The target is an AraC effector-binding domain-containing protein from Pseudomonadota.

Target sequence: MNARRLAVLEHYGDPQTIGESVNRLINWAKAQTINVRPKPGEAFGFAYDDPQTTPAANFRFDLAITVPQQLKLEGEIIEKNLPAGRYAVAVHRGTRSNIGETVYGLYRDWLPQSNETLGDLPCIFCYYNFDHEVAETELITECWLLLK

Starting minibinder sequence: SVREEILEYVRRAVEALRSGEYEKAKEILEELIEFVFENQKGSLKLPELRYFLQLFYRELYGENGLFNKSFTKAEVFEEADALVKVVKAFLPN

Computed backbone of the complex, before any changes:
Amino acid sequence: MNARRLAVLEHYGDPQTIGESVNRLINWAKAQTINVRPKPGEAFGFAYDDPQTTPAANFRFDLAITVPQQLKLEGEIIEKNLPAGRYAVAVHRGTRSNIGETVYGLYRDWLPQSNETLGDLPCIFCYYNFDHEVAETELITECWLLLK
Amino acid sequence: SVREEILEYVRRAVEALRSGEYEKAKEILEELIEFVFENQKGSLKLPELRYFLQLFYRELYGENGLFNKSFTKAEVFEEADALVKVVKAFLPN
Repeated sequence: MNARRLAVLEHYGDPQTIGESVNRLINWAKAQTINVRPKPGEAFGFAYDDPQTTPAANFRFDLAITVPQQLKLEGEIIEKNLPAGRYAVAVHRGTRSNIGETVYGLYRDWLPQSNETLGDLPCIFCYYNFDHEVAETELITECWLLLK
Repeated sequence: SVREEILEYVRRAVEALRSGEYEKAKEILEELIEFVFENQKGSLKLPELRYFLQLFYRELYGENGLFNKSFTKAEVFEEADALVKVVKAFLPN
């Protein structure tokens, strides 16, 4: 995987309000004349917490899009880098409400047999498409784990 | 260290699971999850593992978890072994 420069909006709070944070990031992107389209390498999520078991006030999730190196980032939009390296990938098909099952499969079923160790990033979601484009059953999301 | 404390929580949880002390294991896992949250930024040099621990907890104690349906000791021992292996992958020596 090649390195990526990311514009990140950090979501803190109730997972049911993630849509408002997504809208803020998309509106920021439009003001920068960035056309965010679903495809590998364009939109990402950093999953720190399980939305089903984490108290809403403590829930964290990073919303990210790939941006040019020269773009100036200000305000609530911060820079993070998705490093080049080896990533374990599992494909999640369908509604994202149960994506934790796919993530758990990576951690519980794959990782122990792999003899790998994890890099310094949370689980990463890479979005292939969005629910305004396809039915929920046709959503495709990759779950990535950075390896050392 | 934070790493040593995490490993000690895991040891205690595994011991409780293998001894059939499932409510004790639940409490230890809850404490571990909170400990990891409190120490994630600025104090940990290793990858964050809280999300895995929350999923593991839910797979055991959640509404459709192992302990809310018919289960065997062998299944519990497999989960305990997985916990150790996965945490070690987050926190290599």

All structures and binding effects here are computed estimates that only experiments could confirm.

Q: The binder's F52 rests against target Y104 and Y107, and its F56 against Y104, both from helix 3. What does F52L+F56M do?

A: It ranks far worse than the starting design, and no reliable bound arrangement emerges. Both new side chains are hydrophobic, so the target's tyrosines may need the broad faces of aromatic rings, though the two substitutions cannot be judged separately.

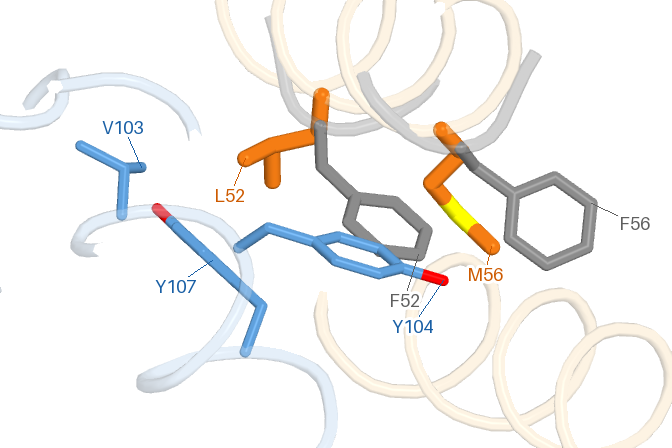
F52L+F56M is shown beside target V103, Y104 and Y107, with old side chains in gray, new ones in orange and target residues in blue. Only one of the repeated predictions is pictured each time, with dashes for its possible hydrogen bonds; the text follows the consensus of the predictions, so the two can differ.

Q: Binder F37, in helix 2, touches target N58, while Y51, in helix 3, lies against target A47 through D50, V103 and C123. How does F37H+Y51N fare?

A: The pair scores below the starting design. H37 makes no lasting contact, N51 reaches only target D49 and D50, and binder Q54 loses its hydrogen bonds to the target. Asparagine is probably too short and polar to fill the tyrosine's place, although H37 may contribute to the drop.

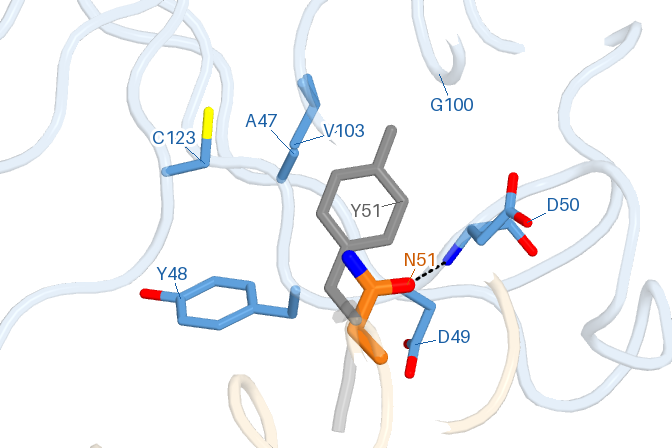
Y51N is shown with target A47 through D50, V103 and C123.

Q: In helix 3, binder L55 sits against target G100, V103 and Y104, and F56 shares Y104. What happens with L55E+F56R?

A: Binding is predicted to be far weaker, and the variant finds no convincing placement. Putting charged groups against this largely nonpolar surface would probably strip them of water without offering enough in return.

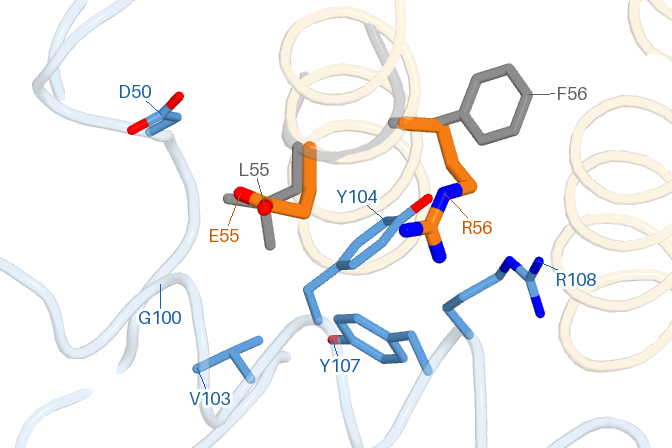
L55E+F56R is laid onto the earlier design's pose, near target G100, V103, Y104 and Y107.

Q: What about L55F alone, at the binder position that touches target G100, V103 and Y104?

A: This ranks far worse than the starting design. F55 touches target G100, E101 and Y104 but misses V103. Nearby, binder R50 loses its salt bridge to target D49, and binder Y51 leaves target A47. Despite new contacts elsewhere, the ring appears to fit less well than leucine, so hydrophobicity alone is not enough.

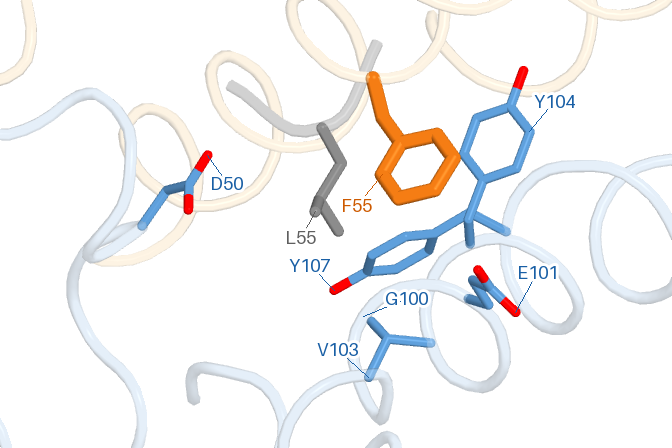
L55F is shown with target G100, E101, V103 and Y104.

Q: On helix 4, binder V86 meets target Y107 and P112, and A89 meets L111. How does V86R+A89I compare?

A: It scores far below the starting design. R86 hydrogen-bonds to the backbone of target R108, but brings two positive charges together and no longer touches Y107. I89 contacts target L111 and P112, while binder Y51 loses target A47 and C123. Repulsion, added bulk or both may unsettle the fit.

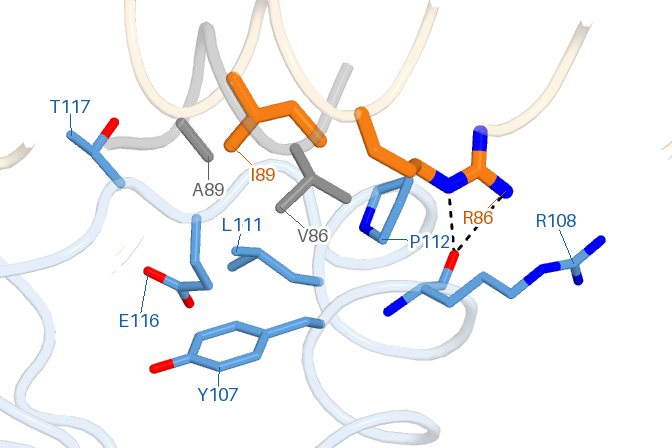
V86R+A89I is shown with target Y107, R108, L111 and P112.

Q: Binder L44, in a loop, has no persistent target contact, and E59, in helix 3, leans on target Y104. What comes of L44Q+E59Q?

A: The pair ranks better and becomes the working design. Q44 reaches target D120, Q59 keeps the contact with Y104, and binder V86 picks up target R108. Removing a negative charge near target E101 may help, as may making an exposed loop position polar, but neither substitution is tested alone.

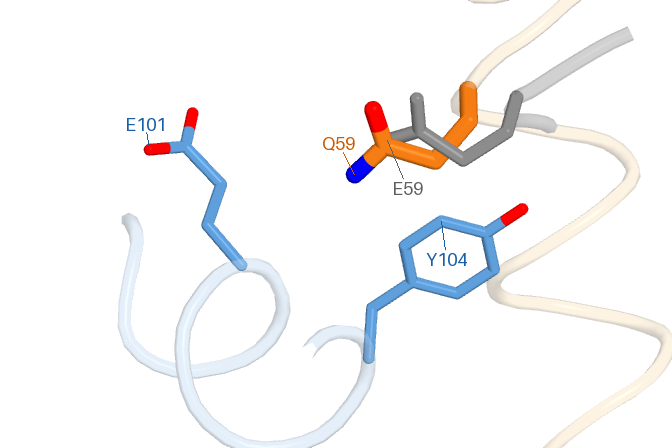
E59Q is shown with target E101 and Y104.

Q: Binder F52 lies against target Y104 and Y107, while Q54, also in helix 3, hydrogen-bonds to target T54 and the D50 backbone. What is the effect of F52L+Q54E?

A: The variant is predicted to bind far more weakly than the working design, with no dependable pose. E54 would put a negative charge beside target D49 and D50. F52L has also now appeared in two large setbacks, suggesting that the ring matters, although it has a partner substitution each time.

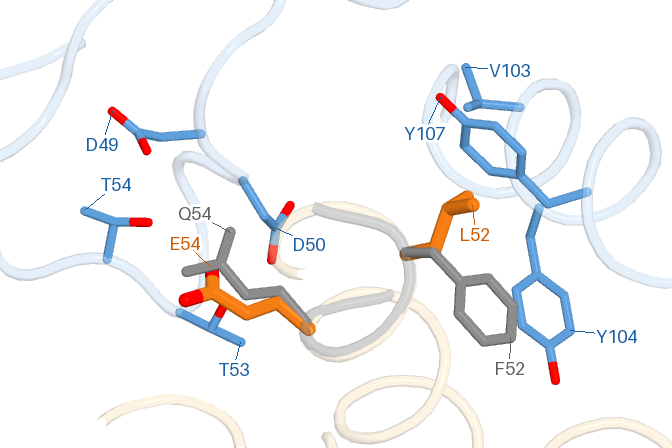
F52L+Q54E is laid onto the earlier design's pose, near target D49, D50, T54, Y104 and Y107.

Q: In the binder's loop, Q44 touches target D120, and K45 hydrogen-bonds to the backbone of target L118 while sitting near the positive K148. Where does Q44Y+K45M land?

A: It ranks about level with the working design and is not kept. Y44 has no stable contact, and M45 only grazes target L118 through D120. Relief of charge repulsion may offset the lost contacts, or this loop may simply contribute little.

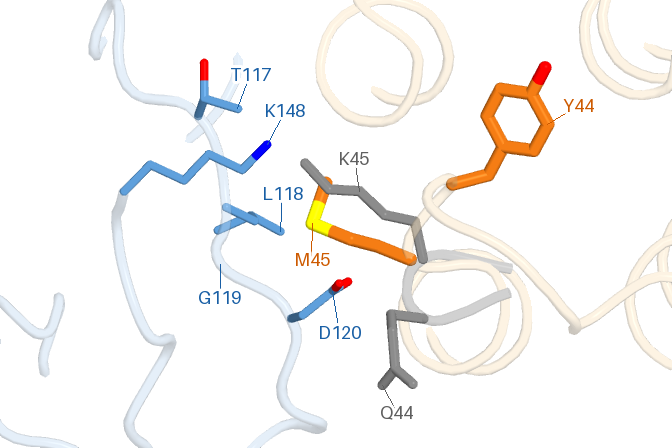
Q44Y+K45M is shown with target L118, G119, D120 and K148.

Q: Binder F90, on helix 4, nestles against target Y107 and L118. What does F90H change?

A: The design ranks worse. H90 touches the same two residues, though binder V86 loses target R108. Since histidine keeps a ring and the same neighbors, the likely cost is its greater polarity in a hydrophobic spot.

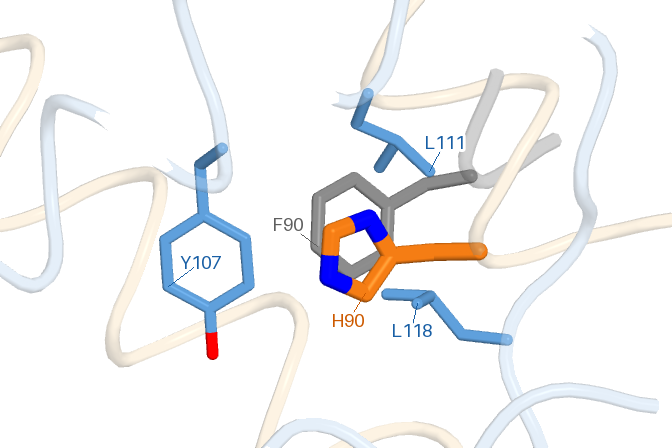
F90H is shown with target Y107, L111 and L118.

Q: Binder R58, in helix 3, forms a salt bridge with target D50, hydrogen-bonds to Q52 and touches T53. Binder V86 contacts target Y107 and R108. How does R58Q+V86W do?

A: It scores far below the working design. Q58 still touches target Q52 and T53 but loses both polar links. W86 spreads over target Y107, L111 and P112 and hydrogen-bonds to the Y107 backbone. Meanwhile, binder E48 loses target Y107, and binder Y51 loses target A47. The bulky tryptophan may displace helix 3, which would echo the V86R round, but neither round isolates position 86.

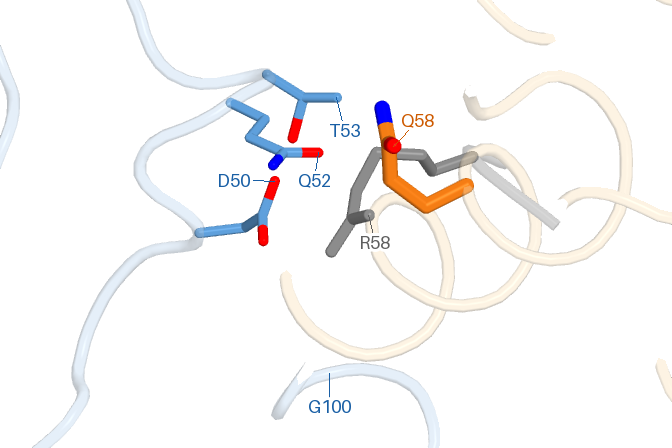
R58Q is shown with target D50, Q52 and T53.

Q: Binder E21 sits in a loop without regular target contact, whereas E48, in helix 3, hydrogen-bonds to target Y107 and touches P122. What follows from E21D+E48A?

A: Predicted binding is essentially unchanged, and the working design stays. D21 remains off the interface, and A48 retains only target P122. The backbone of binder residues 44 and 45 gains hydrogen bonds to target D120, perhaps compensating for the lost link to Y107.

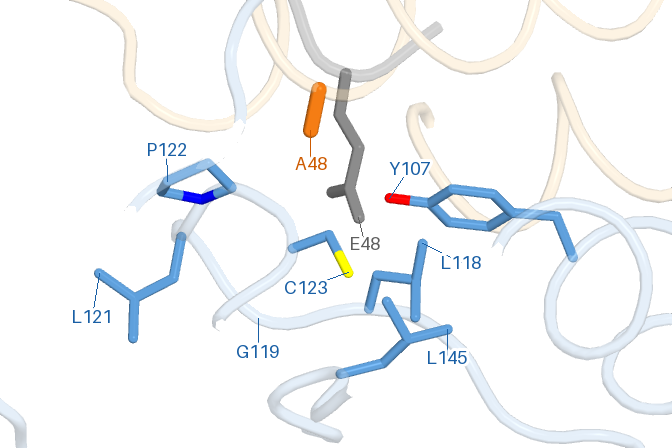
E48A is shown with target Y107, L121 and P122.

Q: What does R58T do by itself, where the binder's arginine pairs with target D50 and contacts Q52 and T53?

A: It is predicted to bind more tightly and is carried forward. T58 hydrogen-bonds to target D50 and touches Q52, while binder Q54 and Y57 both gain contact with target T53. The short side chain may let this target loop settle closer. The salt bridge is evidently dispensable, so its loss alone is unlikely to explain the R58Q+V86W result.

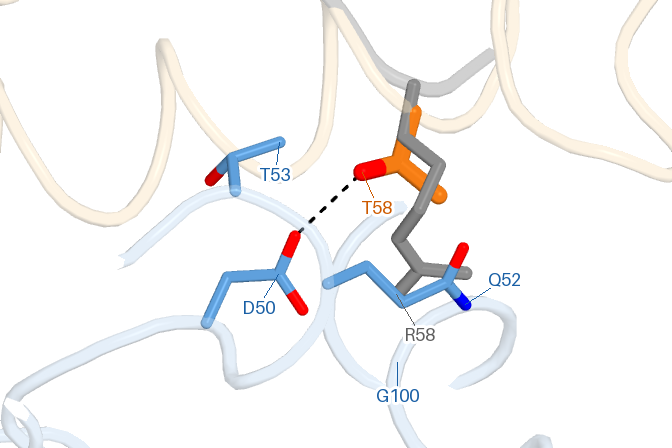
R58T is shown with target D50, Q52 and T53.

Q: Binder E48 hydrogen-bonds to target Y107, and F90 rests on Y107 and L118. How does E48N+F90L perform?

A: This pair scores above the working design and replaces it. N48 keeps the Y107 hydrogen bond, adds one to the backbone of target L121 and touches L118. L90 lies against target L111 and L118, and binder P47 gains target L121 and P122. A shorter, neutral amide plausibly suits the loop's backbone, while leucine, unlike histidine, keeps position 90 nonpolar. The gain cannot be assigned to either substitution alone.

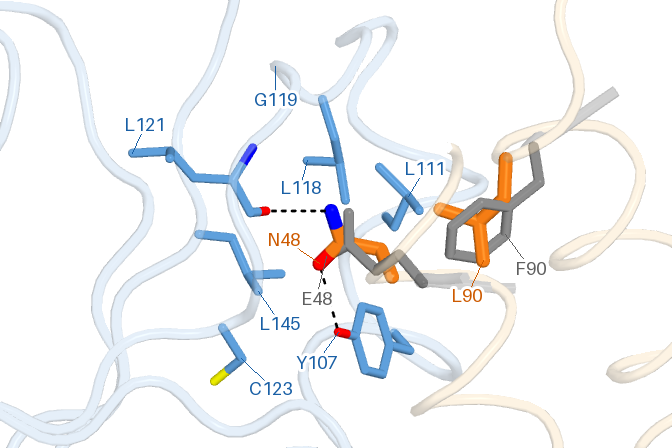
E48N+F90L is shown with target Y107, L111, L118 and L121.

Q: Binder Y51 now spans target A47 through D50, V103, Y107 and C123, while E63, in a loop, just brushes target Q52. What is the result of Y51S+E63P?

A: The variant ranks worse. S51 touches only target Y107, binder Q54 loses target D49, and P63 stays at the fringe. As with asparagine, a small residue at 51 probably leaves the pocket underfilled, though an effect of proline on the loop cannot be excluded.

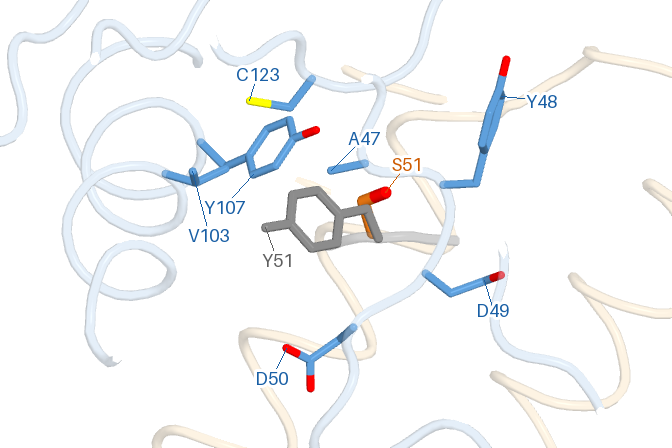
Y51S is shown with target A47 through D50, V103, Y107 and C123.

Q: Binder E78, on helix 4, has only a glancing contact with target R108. What does E78A do?

A: It scores about the same and is not adopted. A78 is equally marginal to target R108, suggesting that the glutamate's charge contributes little here.

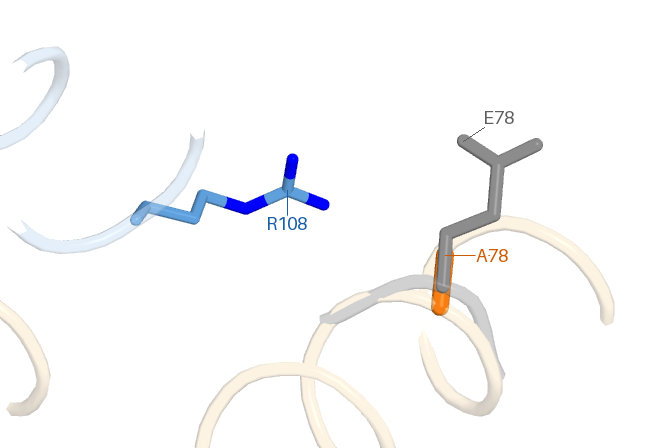
E78A is shown with target R108.

Q: Binder Q54 hydrogen-bonds to target D49, T54 and the D50 backbone. How does Q54S compare?

A: The ranking hardly moves, so Q54 stays. S54 keeps the bond to the target's D50 backbone but loses the other two, while binder R50 and Y51 gain hydrogen bonds to the backbone of target N58 and Y48, respectively. The polar network seems able to rearrange around a smaller neutral residue.

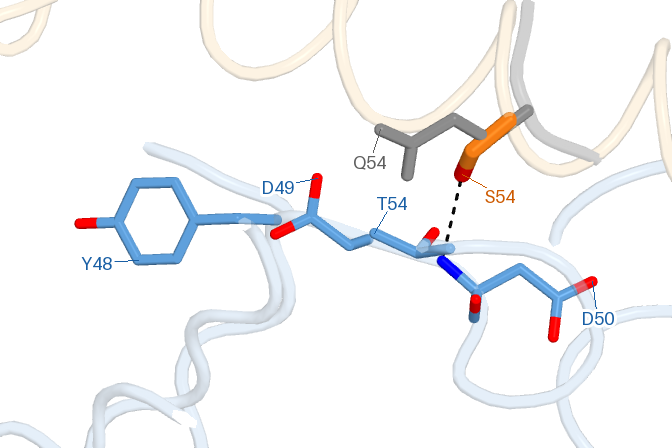
Q54S is shown with target Y48, D49, D50 and T54.

Q: What about E78Q, at the binder glutamate that skims target R108?

A: It ties roughly with the working design and is set aside. Q78 also barely reaches target R108. With both alanine and glutamine tolerated, this position appears peripheral.

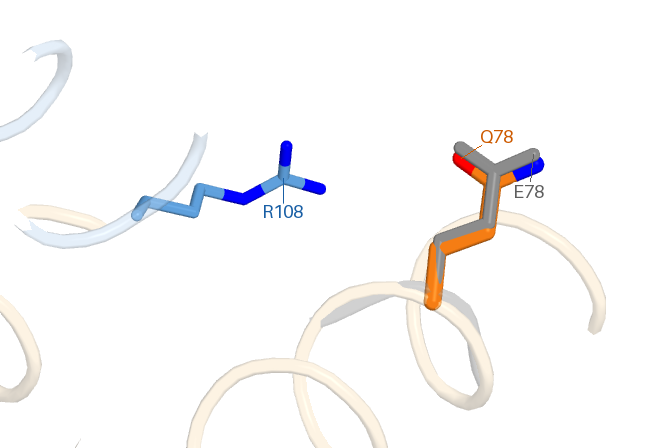
E78Q is shown with target R108.

Q: Binder Y51 fills the space among target A47 through D50, V103, Y107 and C123, and F52 lies on Y104 and Y107. What happens with Y51W+F52V?

A: Predicted binding is far weaker, and the binder shifts position. W51 touches target A47, D49, D50 and P51 but loses V103, Y107 and C123. V52 retains only target Y107, to which binder N48 no longer hydrogen-bonds. Tryptophan may be too large for its pocket and valine too small to reach Y104, and either could move the helix.

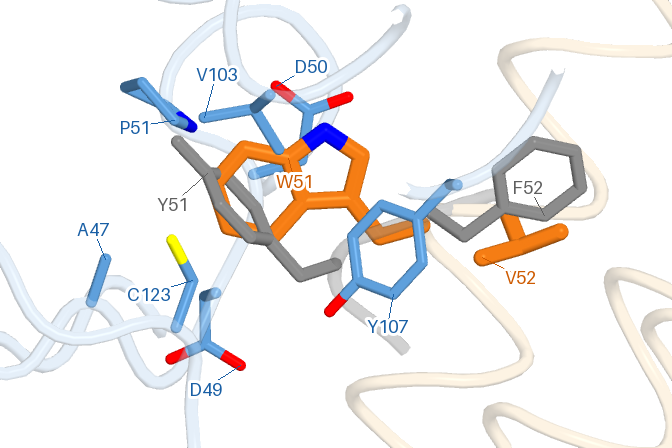
Y51W+F52V is shown with target A47, D49, D50, P51, V103, Y107 and C123.

The best design overall carries L44Q+E48N+R58T+E59Q+F90L. It ranks far better than the starting design, and its interface is predicted with confidence.

Final sequence: SVREEILEYVRRAVEALRSGEYEKAKEILEELIEFVFENQKGSQKLPNLRYFLQLFYTQLYGENGLFNKSFTKAEVFEEADALVKVVKALLPN

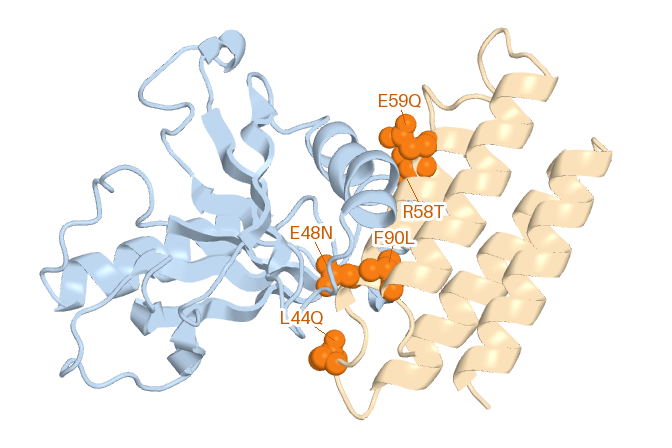
The whole final complex shows the target in pale blue, the binder in pale orange and the side chains that differ from the start as orange spheres.

For this target, the predictions favor a closely fitted hydrophobic core on binder helix 3. Y51 fills the pocket between the target's A47 to D50 stretch, V103 and C123. F52 and F56 lie against target Y104, with F52 also on Y107, and L55 covers G100 and V103. Helix 4 adds compact nonpolar side chains, V86, A89 and L90, against target Y107, L111 and L118. Of these positions, only 55 and 90 are tested alone, so the other preferences are less certain.

Around that core, the predictions favor neutral polar residues on the binder: asparagine at 48, glutamine or serine at 54, threonine at 58 and glutamine at 59. Binder R50 and E79 keep salt bridges to target D49 and R108, though neither is varied. Binder positions 21, 44, 45 and 78 appear tolerant.

The changes to avoid, by these estimates, are shrinking or enlarging binder Y51, removing the rings at 52 and 56, adding bulk at 55 or 86, and making 90 polar. Charges on the core's nonpolar face also fare poorly, as do variants that put an acid beside target D49 and D50 or a base beside target R108.